How do you grip a protein surface where acidic and basic side chains sit side by side, mixed with aromatic and aliphatic ones? A charge that suits one neighbour may repel the next. This is the problem posed by a site made largely of β-strands on SecB, a protein-export chaperone from Enterobacterales.

The target sequence is: MKINLLKNKIRSLTLTPETTPVKGKKKNIETVDAKIELNNEVYLNKKNKNLFRVKYRLHVSIPHSVIIEMEYDFDFKAEEEVDETIAQSVTLRSAVPNLVYPYIKVYVEQLMTMSGYGQIPLPFVDFNEHPLPSNTQEN

The starting antibody Fv is: VH: QVQLVQSGAEVKKPGASVKVSCKAFGYTPFTYKIHWVRQAPGQGLEWVGWIIIKLDKTNYAQKFQGRVTMTRDTSISTAYMELSRLRSDDTAVYYCARSFERMQAPGEFMYWGQGTMVTVSS VL: DIQMTQSPSSVSASVGDRVTIACRASQSIDEELNWYQQRPGKAPQLLIYAAGWWRSGVPSRFSGSGSGTDFTLTINSLQPEDFATYYCQQMLSYPVTFGGGTKLEIK

Folding the sequences together gives this model.
Amino acid sequence: MKINLLKNKIRSLTLTPETTPVKGKKKNIETVDAKIELNNEVYLNKKNKNLFRVKYRLHVSIPHSVIIEMEYDFDFKAEEEVDETIAQSVTLRSAVPNLVYPYIKVYVEQLMTMSGYGQIPLPFVDFNEHPLPSNTQEN
Amino acid sequence: QVQLVQSGAEVKKPGASVKVSCKAFGYTPFTYKIHWVRQAPGQGLEWVGWIIIKLDKTNYAQKFQGRVTMTRDTSISTAYMELSRLRSDDTAVYYCARSFERMQAPGEFMYWGQGTMVTVSS
Amino acid sequence: DIQMTQSPSSVSASVGDRVTIACRASQSIDEELNWYQQRPGKAPQLLIYAAGWWRSGVPSRFSGSGSGTDFTLTINSLQPEDFATYYCQQMLSYPVTFGGGTKLEIK
Repeated sequence: MKINLLKNKIRSLTLTPETTPVKGKKKNIETVDAKIELNNEVYLNKKNKNLFRVKYRLHVSIPHSVIIEMEYDFDFKAEEEVDETIAQSVTLRSAVPNLVYPYIKVYVEQLMTMSGYGQIPLPFVDFNEHPLPSNTQEN
Repeated sequence: QVQLVQSGAEVKKPGASVKVSCKAFGYTPFTYKIHWVRQAPGQGLEWVGWIIIKLDKTNYAQKFQGRVTMTRDTSISTAYMELSRLRSDDTAVYYCARSFERMQAPGEFMYWGQGTMVTVSS
Repeated sequence: DIQMTQSPSSVSASVGDRVTIACRASQSIDEELNWYQQRPGKAPQLLIYAAGWWRSGVPSRFSGSGSGTDFTLTINSLQPEDFATYYCQQMLSYPVTFGGGTKLEIK
């Protein structure tokens, strides 16, 4: 199904220093692991059944450095009318993340660099090979 | 599965205090607020305040400032609301509800507790 | 503080009717308005997000519209399970404020 990104809007963005003391000497701080979690929610529009909104929530935690949380809305227009089954579709699991993730990746990486936390690259992901789980989570 | 479970009904006399609990089930890495919203019998919804369990940060509606205290126990993911100097017009169902953290703005309340009836009578 | 005014306070309607509930904000809140349904004896449930957006699982007969100060919730082809009270809630700024509610009674 063809989809077009119409607009995107950050609804919330927070950057909070993570100040947990590093045990031992500073020389090991450069090898800390980042934890990255990304969730989505889909919303439909009754007045225009070709429109849907996907809300992404991002949590990035870098021990002894920074926590970034972001809520990012993306509005799409589909070529065909959408209904509630879009939540489990290939469109939402592969096509949409492939369009959206570059926005998220670039924004977070630039934010960290410009805020003085250094460059910590987020991974490249091909959601055609690694589709996101269905929006109807089992837990 | 995200779920909020509240403590049972309470009956109190005027002048007493009540403490209601709200346990949050379901893991999330995202910072969220537990809001307290009350509803007197036959009346609408009234916001009392919020607490962020992770940060022990609170914000109270002006009407309740000085009478409400919100606390938490992070080890069991539980928020508490204590209301002191109870009056008969504090009789209400007290709900907890969750919103994700949004800078200086409230969010939508996707998840609600089942409600706790607090009855204040002489 | 942003005051939310809801009208009507109650409405009686028959199954199959179209019902419209209004909510007005005391100042512009853009699209930052949610609608909740509260069935008797139950907690409120989110029905409409951000004026006109709804989640999967909400019946298609519900729709929301509006921006700025004037908002509506419309139920097309009213069903018996729609007997409930409906609340609007602004999410632009603290304190959180709700409309006074609209009780929908099925004839």

Numbering runs sequentially along each chain, with binder residues marked VH or VL. Every structure and outcome here is a computed prediction, untested by experiment.

Does VH p.Phe100Glu, in CDR-H3, make the starting design bind more tightly? No, predicted binding is weaker. Neither version can be placed reliably on SecB, so contacts cannot explain the cost of trading an aromatic ring for a carboxylate.

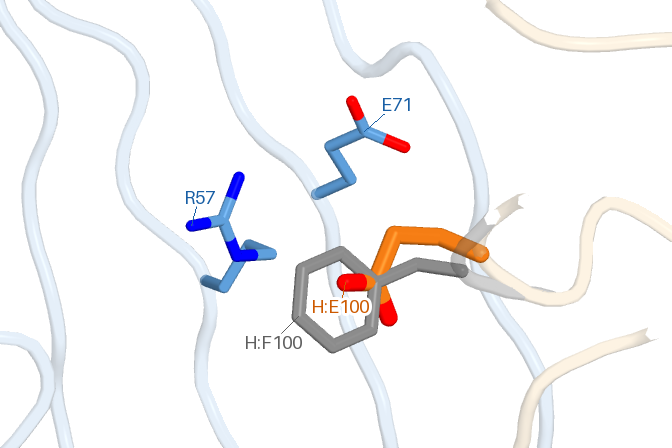
VH p.Phe100Glu is shown near SecB Arg57 and Glu71, with the old side chain gray, the new one orange and target residues blue. Each close-up shows one of several predicted models, with close polar atoms joined by dashes; the description keeps to bonds found in a majority of the models.

Does VH p.Thr31Arg, in CDR-H1, make the binder stickier? No, it is modelled as less sticky. A long cation replaces a small hydroxyl-bearing side chain, but the binding geometry remains too uncertain to interpret.

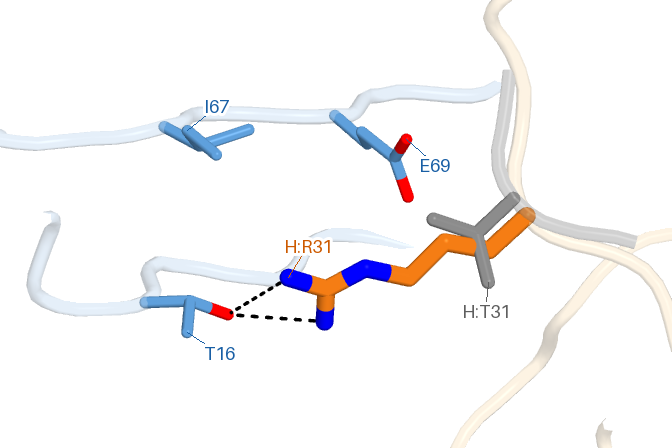
VH p.Thr31Arg is shown with SecB Thr16, Ile67 and Glu69.

Would you call the candidate with VH p.Arg102Val, in CDR-H3, a stronger or weaker binder? Weaker, the prediction says. Valine gives up both charge and reach, and without a dependable pose we cannot tell which matters.

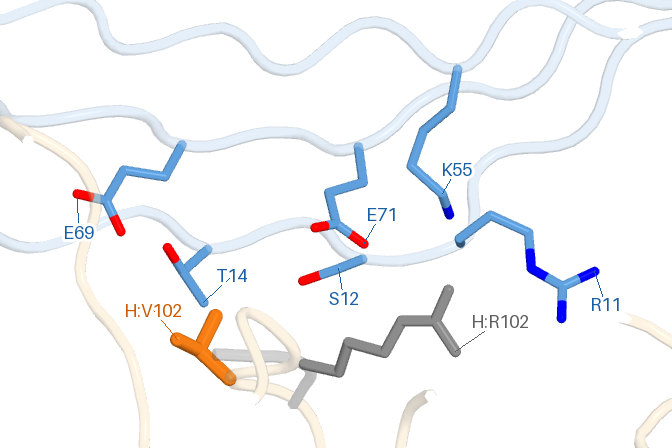
VH p.Arg102Val is shown with SecB Arg11, Ser12, Thr14, Lys55, Glu69 and Glu71.

Does VH p.Arg102Lys bind less well than the starting design? Yes, it is predicted to bind less well. Its placement is also unresolved, but lysine keeps the positive charge, which suggests that arginine's length or flat guanidinium group contributes something more.

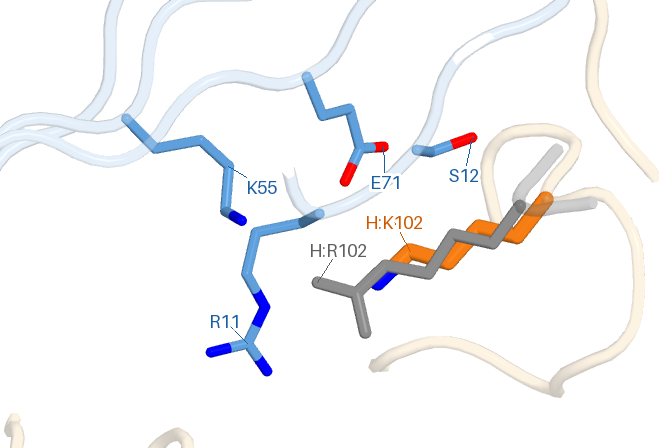
VH p.Arg102Lys is shown with SecB Arg11, Ser12, Lys55 and Glu71.

Might VL p.Gly52Glu, in CDR-L2, bind more poorly? No, better binding is expected, and this candidate becomes the current lead. A defined pose emerges, with the glutamate grazing SecB Leu44, Asn45, Lys46 and Lys47. An acid plausibly suits those two lysines, and replacing glycine may also steady the loop.

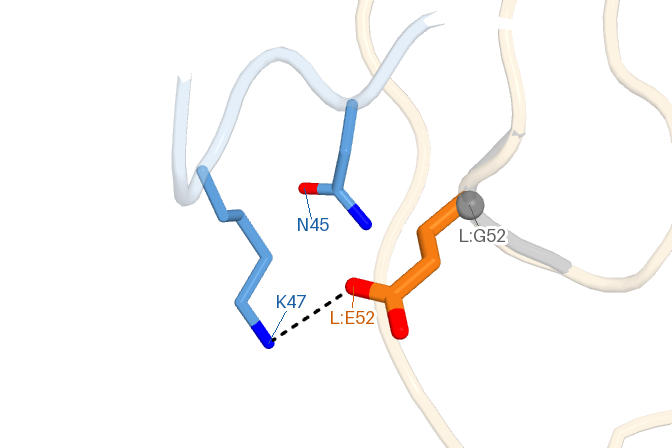
VL p.Gly52Glu is shown with SecB Asn45 and Lys47.

Is the VL p.Glu52His candidate stronger or weaker than the current lead? Far weaker, by prediction. The glutamate's light contacts give way to an uncertain placement of the whole binder. Both histidine and glycine lack its negative charge, supporting an electrostatic reading, and VL Glu52 stays.

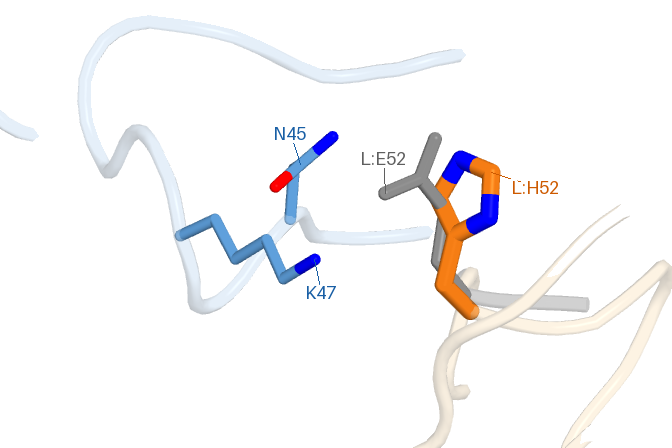
VL p.Glu52His is shown with SecB Asn45 and Lys47.

Does VH p.Met103Pro, in CDR-H3, tighten binding? Yes, computed binding is tighter, and the substitution is carried forward. Methionine only brushes SecB Ser12 and Leu13, whereas proline rests against Thr14. Its ring restricts the backbone and may hold the loop in a shape that fits this strand.

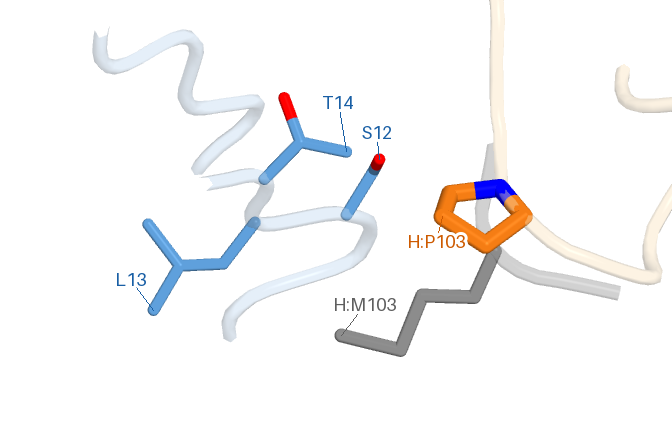
VH p.Met103Pro is shown with SecB Ser12, Leu13 and Thr14.

Does the framework substitution VL p.Tyr49Glu make the binder stickier? No, it is modelled as about equally sticky, and tyrosine stays. Tyrosine lies against SecB Tyr43 and Lys55 and hydrogen-bonds to Lys55 and Asp73. Glutamate keeps the contact with SecB Tyr43, adds a hydrogen bond to it and forms a salt bridge with Lys55. Elsewhere, VL Arg55 gains a hydrogen bond to SecB Tyr43, and VH Glu108 escapes the like charge of SecB Glu71. Gains and losses appear to balance.

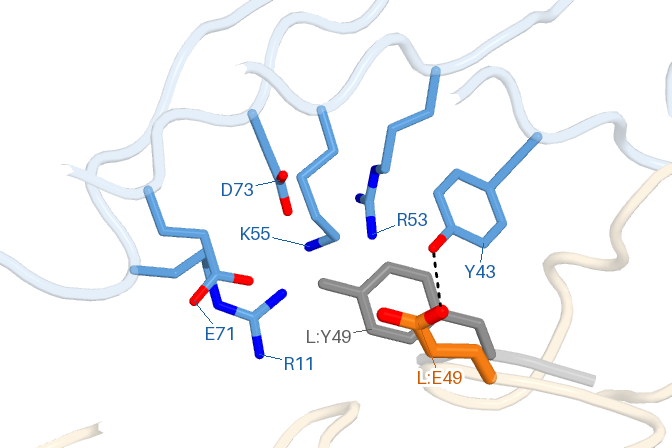
VL p.Tyr49Glu is shown with SecB Arg11, Tyr43, Arg53, Lys55, Glu71 and Asp73.

If VL p.Trp53Val is made in CDR-L2, would you call the result stronger or weaker? Much weaker, in the prediction. Tryptophan spreads across SecB Tyr43, Leu44, Asn45, Leu51, Phe52, Arg53 and Asp75, while the valine candidate has no reliable pose. A small branched side chain probably cannot cover the patch that the broad indole does.

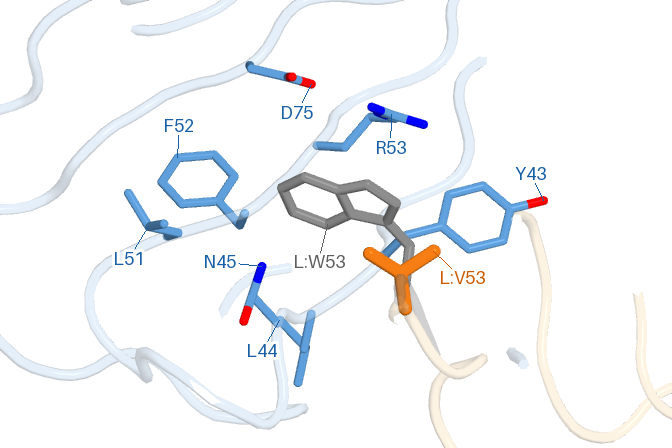
VL p.Trp53Val is shown with SecB Tyr43, Leu44, Asn45, Leu51, Phe52, Arg53 and Asp75.

Does VL p.Glu31Tyr, in CDR-L1, bind less well than the current lead? Yes, predicted binding falls. Glutamate forms salt bridges with SecB Arg11 and Arg53, but tyrosine finds no lasting partner. A new hydrogen bond from VL Tyr49 to SecB Arg11 apparently fails to repay the lost charge pairing.

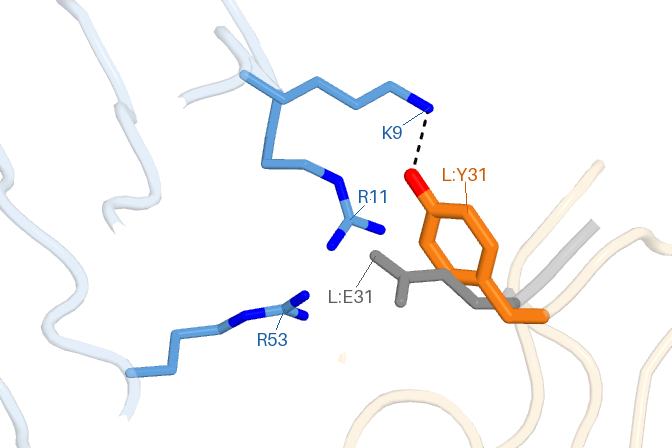
VL p.Glu31Tyr is shown with SecB Lys9, Arg11 and Arg53.

Might VH p.Glu101Arg in CDR-H3, together with VL p.Trp54Leu in CDR-L2, bind more poorly? No, better binding is expected, and both join the current lead. VH Glu101 skims SecB Ser12, and arginine extends that faint contact to Thr14 and Thr16. VL Leu54 keeps tryptophan's packing and backbone hydrogen bond with SecB Leu44, but gives up Asn45 and Glu84.

Meanwhile, VH Phe30 gains packing against SecB Glu37, as does VH Phe100 against SecB Met70 and Glu71, while VL Glu31 loses its salt bridge to SecB Arg53. The interface may be settling differently, and neither substitution can be credited alone.

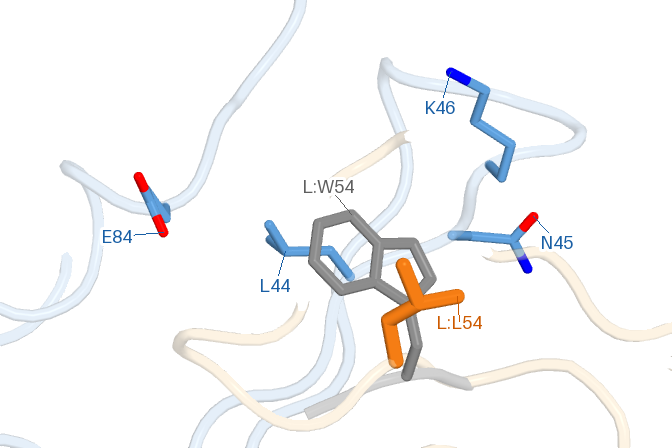
VL p.Trp54Leu is shown with SecB Leu44, Asn45, Lys46 and Glu84.

Is the candidate with VH p.Phe30Leu, in CDR-H1, stronger or weaker? Weaker, as modelled. Phenylalanine lies across SecB Glu37, Asn39, Arg57, Leu58 and His59, whereas leucine holds no consistent contact. VH Pro29 also loses its packing on SecB Glu37 and its backbone hydrogen bond to His59. VH Thr31 trades a backbone hydrogen bond to SecB Glu69 for packing, and VH Tyr27 picks up SecB Glu37. The flat ring seems to help seat the whole loop.

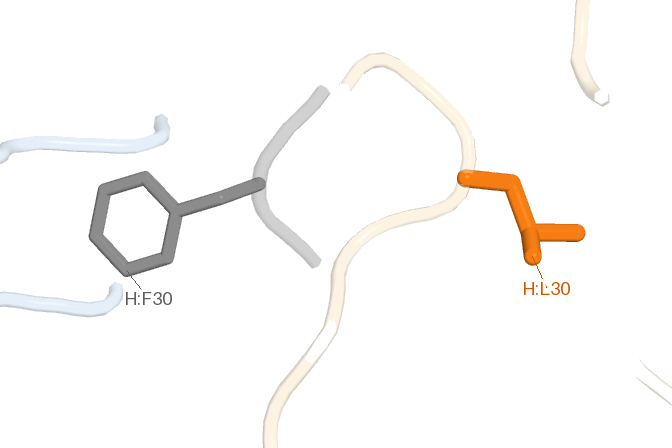
VH p.Phe30Leu is shown with the old binder laid onto the new pose and no SecB residue near enough to draw.

Does VL p.Trp53Leu bind more tightly than the current lead? No, predicted binding is far weaker. The indole's contacts with SecB Tyr43, Asn45, Leu51, Phe52, Arg53 and Asp75 give way to an unresolved pose. Leucine is larger than valine yet also falls well short, so hydrophobicity alone seems insufficient.

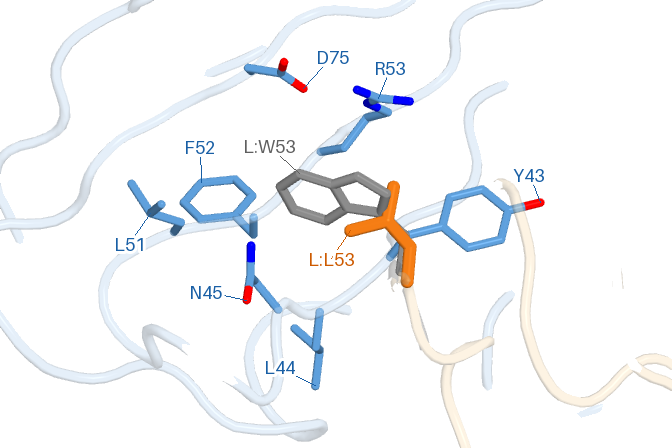
VL p.Trp53Leu is shown with SecB Tyr43, Leu44, Asn45, Leu51, Phe52, Arg53 and Asp75.

Do VH p.Arg102Met and VL p.Leu54Phe together make the binder stickier? No, it is computed to be less sticky. VH Arg102 touches SecB Ser12 and forms a salt bridge with Glu71, despite the target's nearby Arg11 and Lys55. Methionine instead makes a backbone hydrogen bond to SecB Ser12 and leans on Thr14. VL Phe54 retains leucine's interactions with SecB Leu44 and adds Asn45 and Lys46.

Elsewhere, VH Phe100 loses SecB Met70 and Glu71, VH Pro103 loses SecB Thr14, and VH Arg101 approaches the positive SecB Arg11 and Lys55. A cost from removing arginine would fit the valine and lysine results, although this pair does not isolate it.

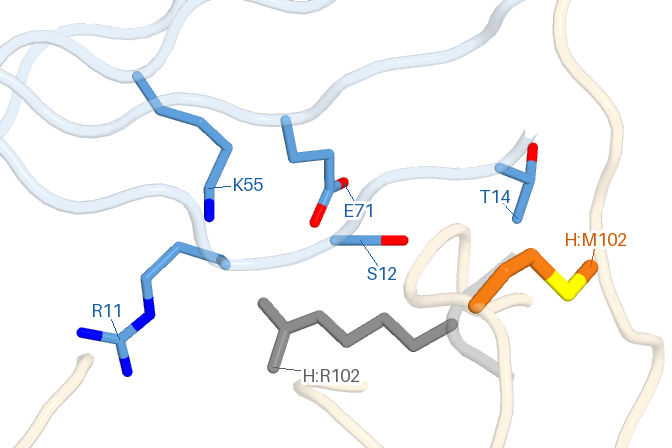
VH p.Arg102Met is shown with SecB Arg11, Ser12, Thr14, Lys55 and Glu71.

With VL p.Tyr49Asn and VL p.Trp53Glu together, would you call the binder stronger or weaker? Far weaker, the prediction says. In the current lead, VL Tyr49 hydrogen-bonds to SecB Arg11, Lys55 and Asp73, and both aromatic side chains press against SecB Tyr43 and Arg53. With smaller polar replacements, no trustworthy pose remains. Losing tryptophan could be enough, judging by its other substitutions, so the effect of asparagine is unknown.

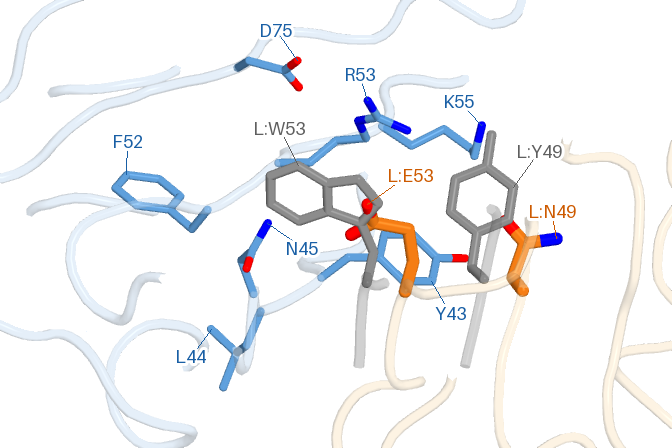
VL p.Tyr49Asn and VL p.Trp53Glu are shown with SecB Tyr43, Leu44, Asn45, Phe52, Arg53, Lys55 and Asp75.

The best design overall carries VL p.Gly52Glu, VL p.Trp54Leu, VH p.Glu101Arg and VH p.Met103Pro. It is predicted to bind far better than the start, with moderate confidence in the modelled interface.

Its sequence is: VH: QVQLVQSGAEVKKPGASVKVSCKAFGYTPFTYKIHWVRQAPGQGLEWVGWIIIKLDKTNYAQKFQGRVTMTRDTSISTAYMELSRLRSDDTAVYYCARSFRRPQAPGEFMYWGQGTMVTVSS VL: DIQMTQSPSSVSASVGDRVTIACRASQSIDEELNWYQQRPGKAPQLLIYAAEWLRSGVPSRFSGSGSGTDFTLTINSLQPEDFATYYCQQMLSYPVTFGGGTKLEIK

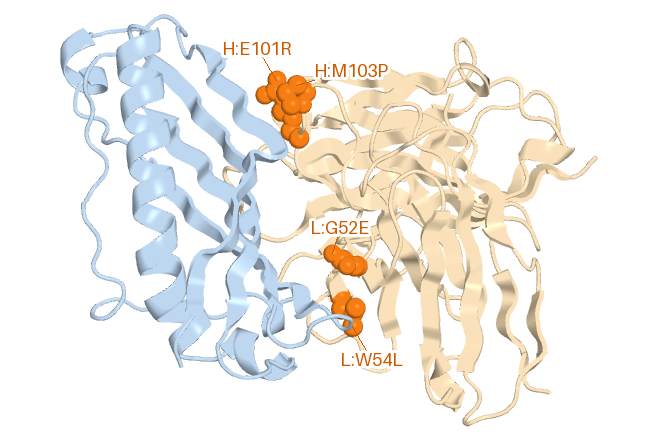
The whole complex is shown with SecB pale blue, the binder pale orange and side chains that differ from the start as orange spheres.

What, then, does SecB want from a binder? The predictions favor aromatic anchors: VL Trp53 on the patch around SecB Tyr43 and Phe52, VH Phe30 beside SecB Arg57 and His59, and VH Phe100 against SecB Arg57, Met70 and Glu71. They also favor compact, rigid VH Pro103 against SecB Thr14. Backbone hydrogen bonds join VL Leu54 and Ser56 to SecB Leu44 and Val42, respectively, while VL position 49 accepts either tyrosine or glutamate.

The favored charges match their local partners: VL Glu52 with SecB Lys47, VH Arg102 with SecB Glu71, and VH Glu108 with SecB Lys55 and Arg57. An acidic CDR-L1 also seems useful, although in the final model the salt bridge to SecB Arg11 comes from VL Glu32 rather than VL Glu31. Above all, the predictions argue against shrinking the aromatic anchors, removing the acid at VL position 52, or replacing VH Arg102, even with lysine.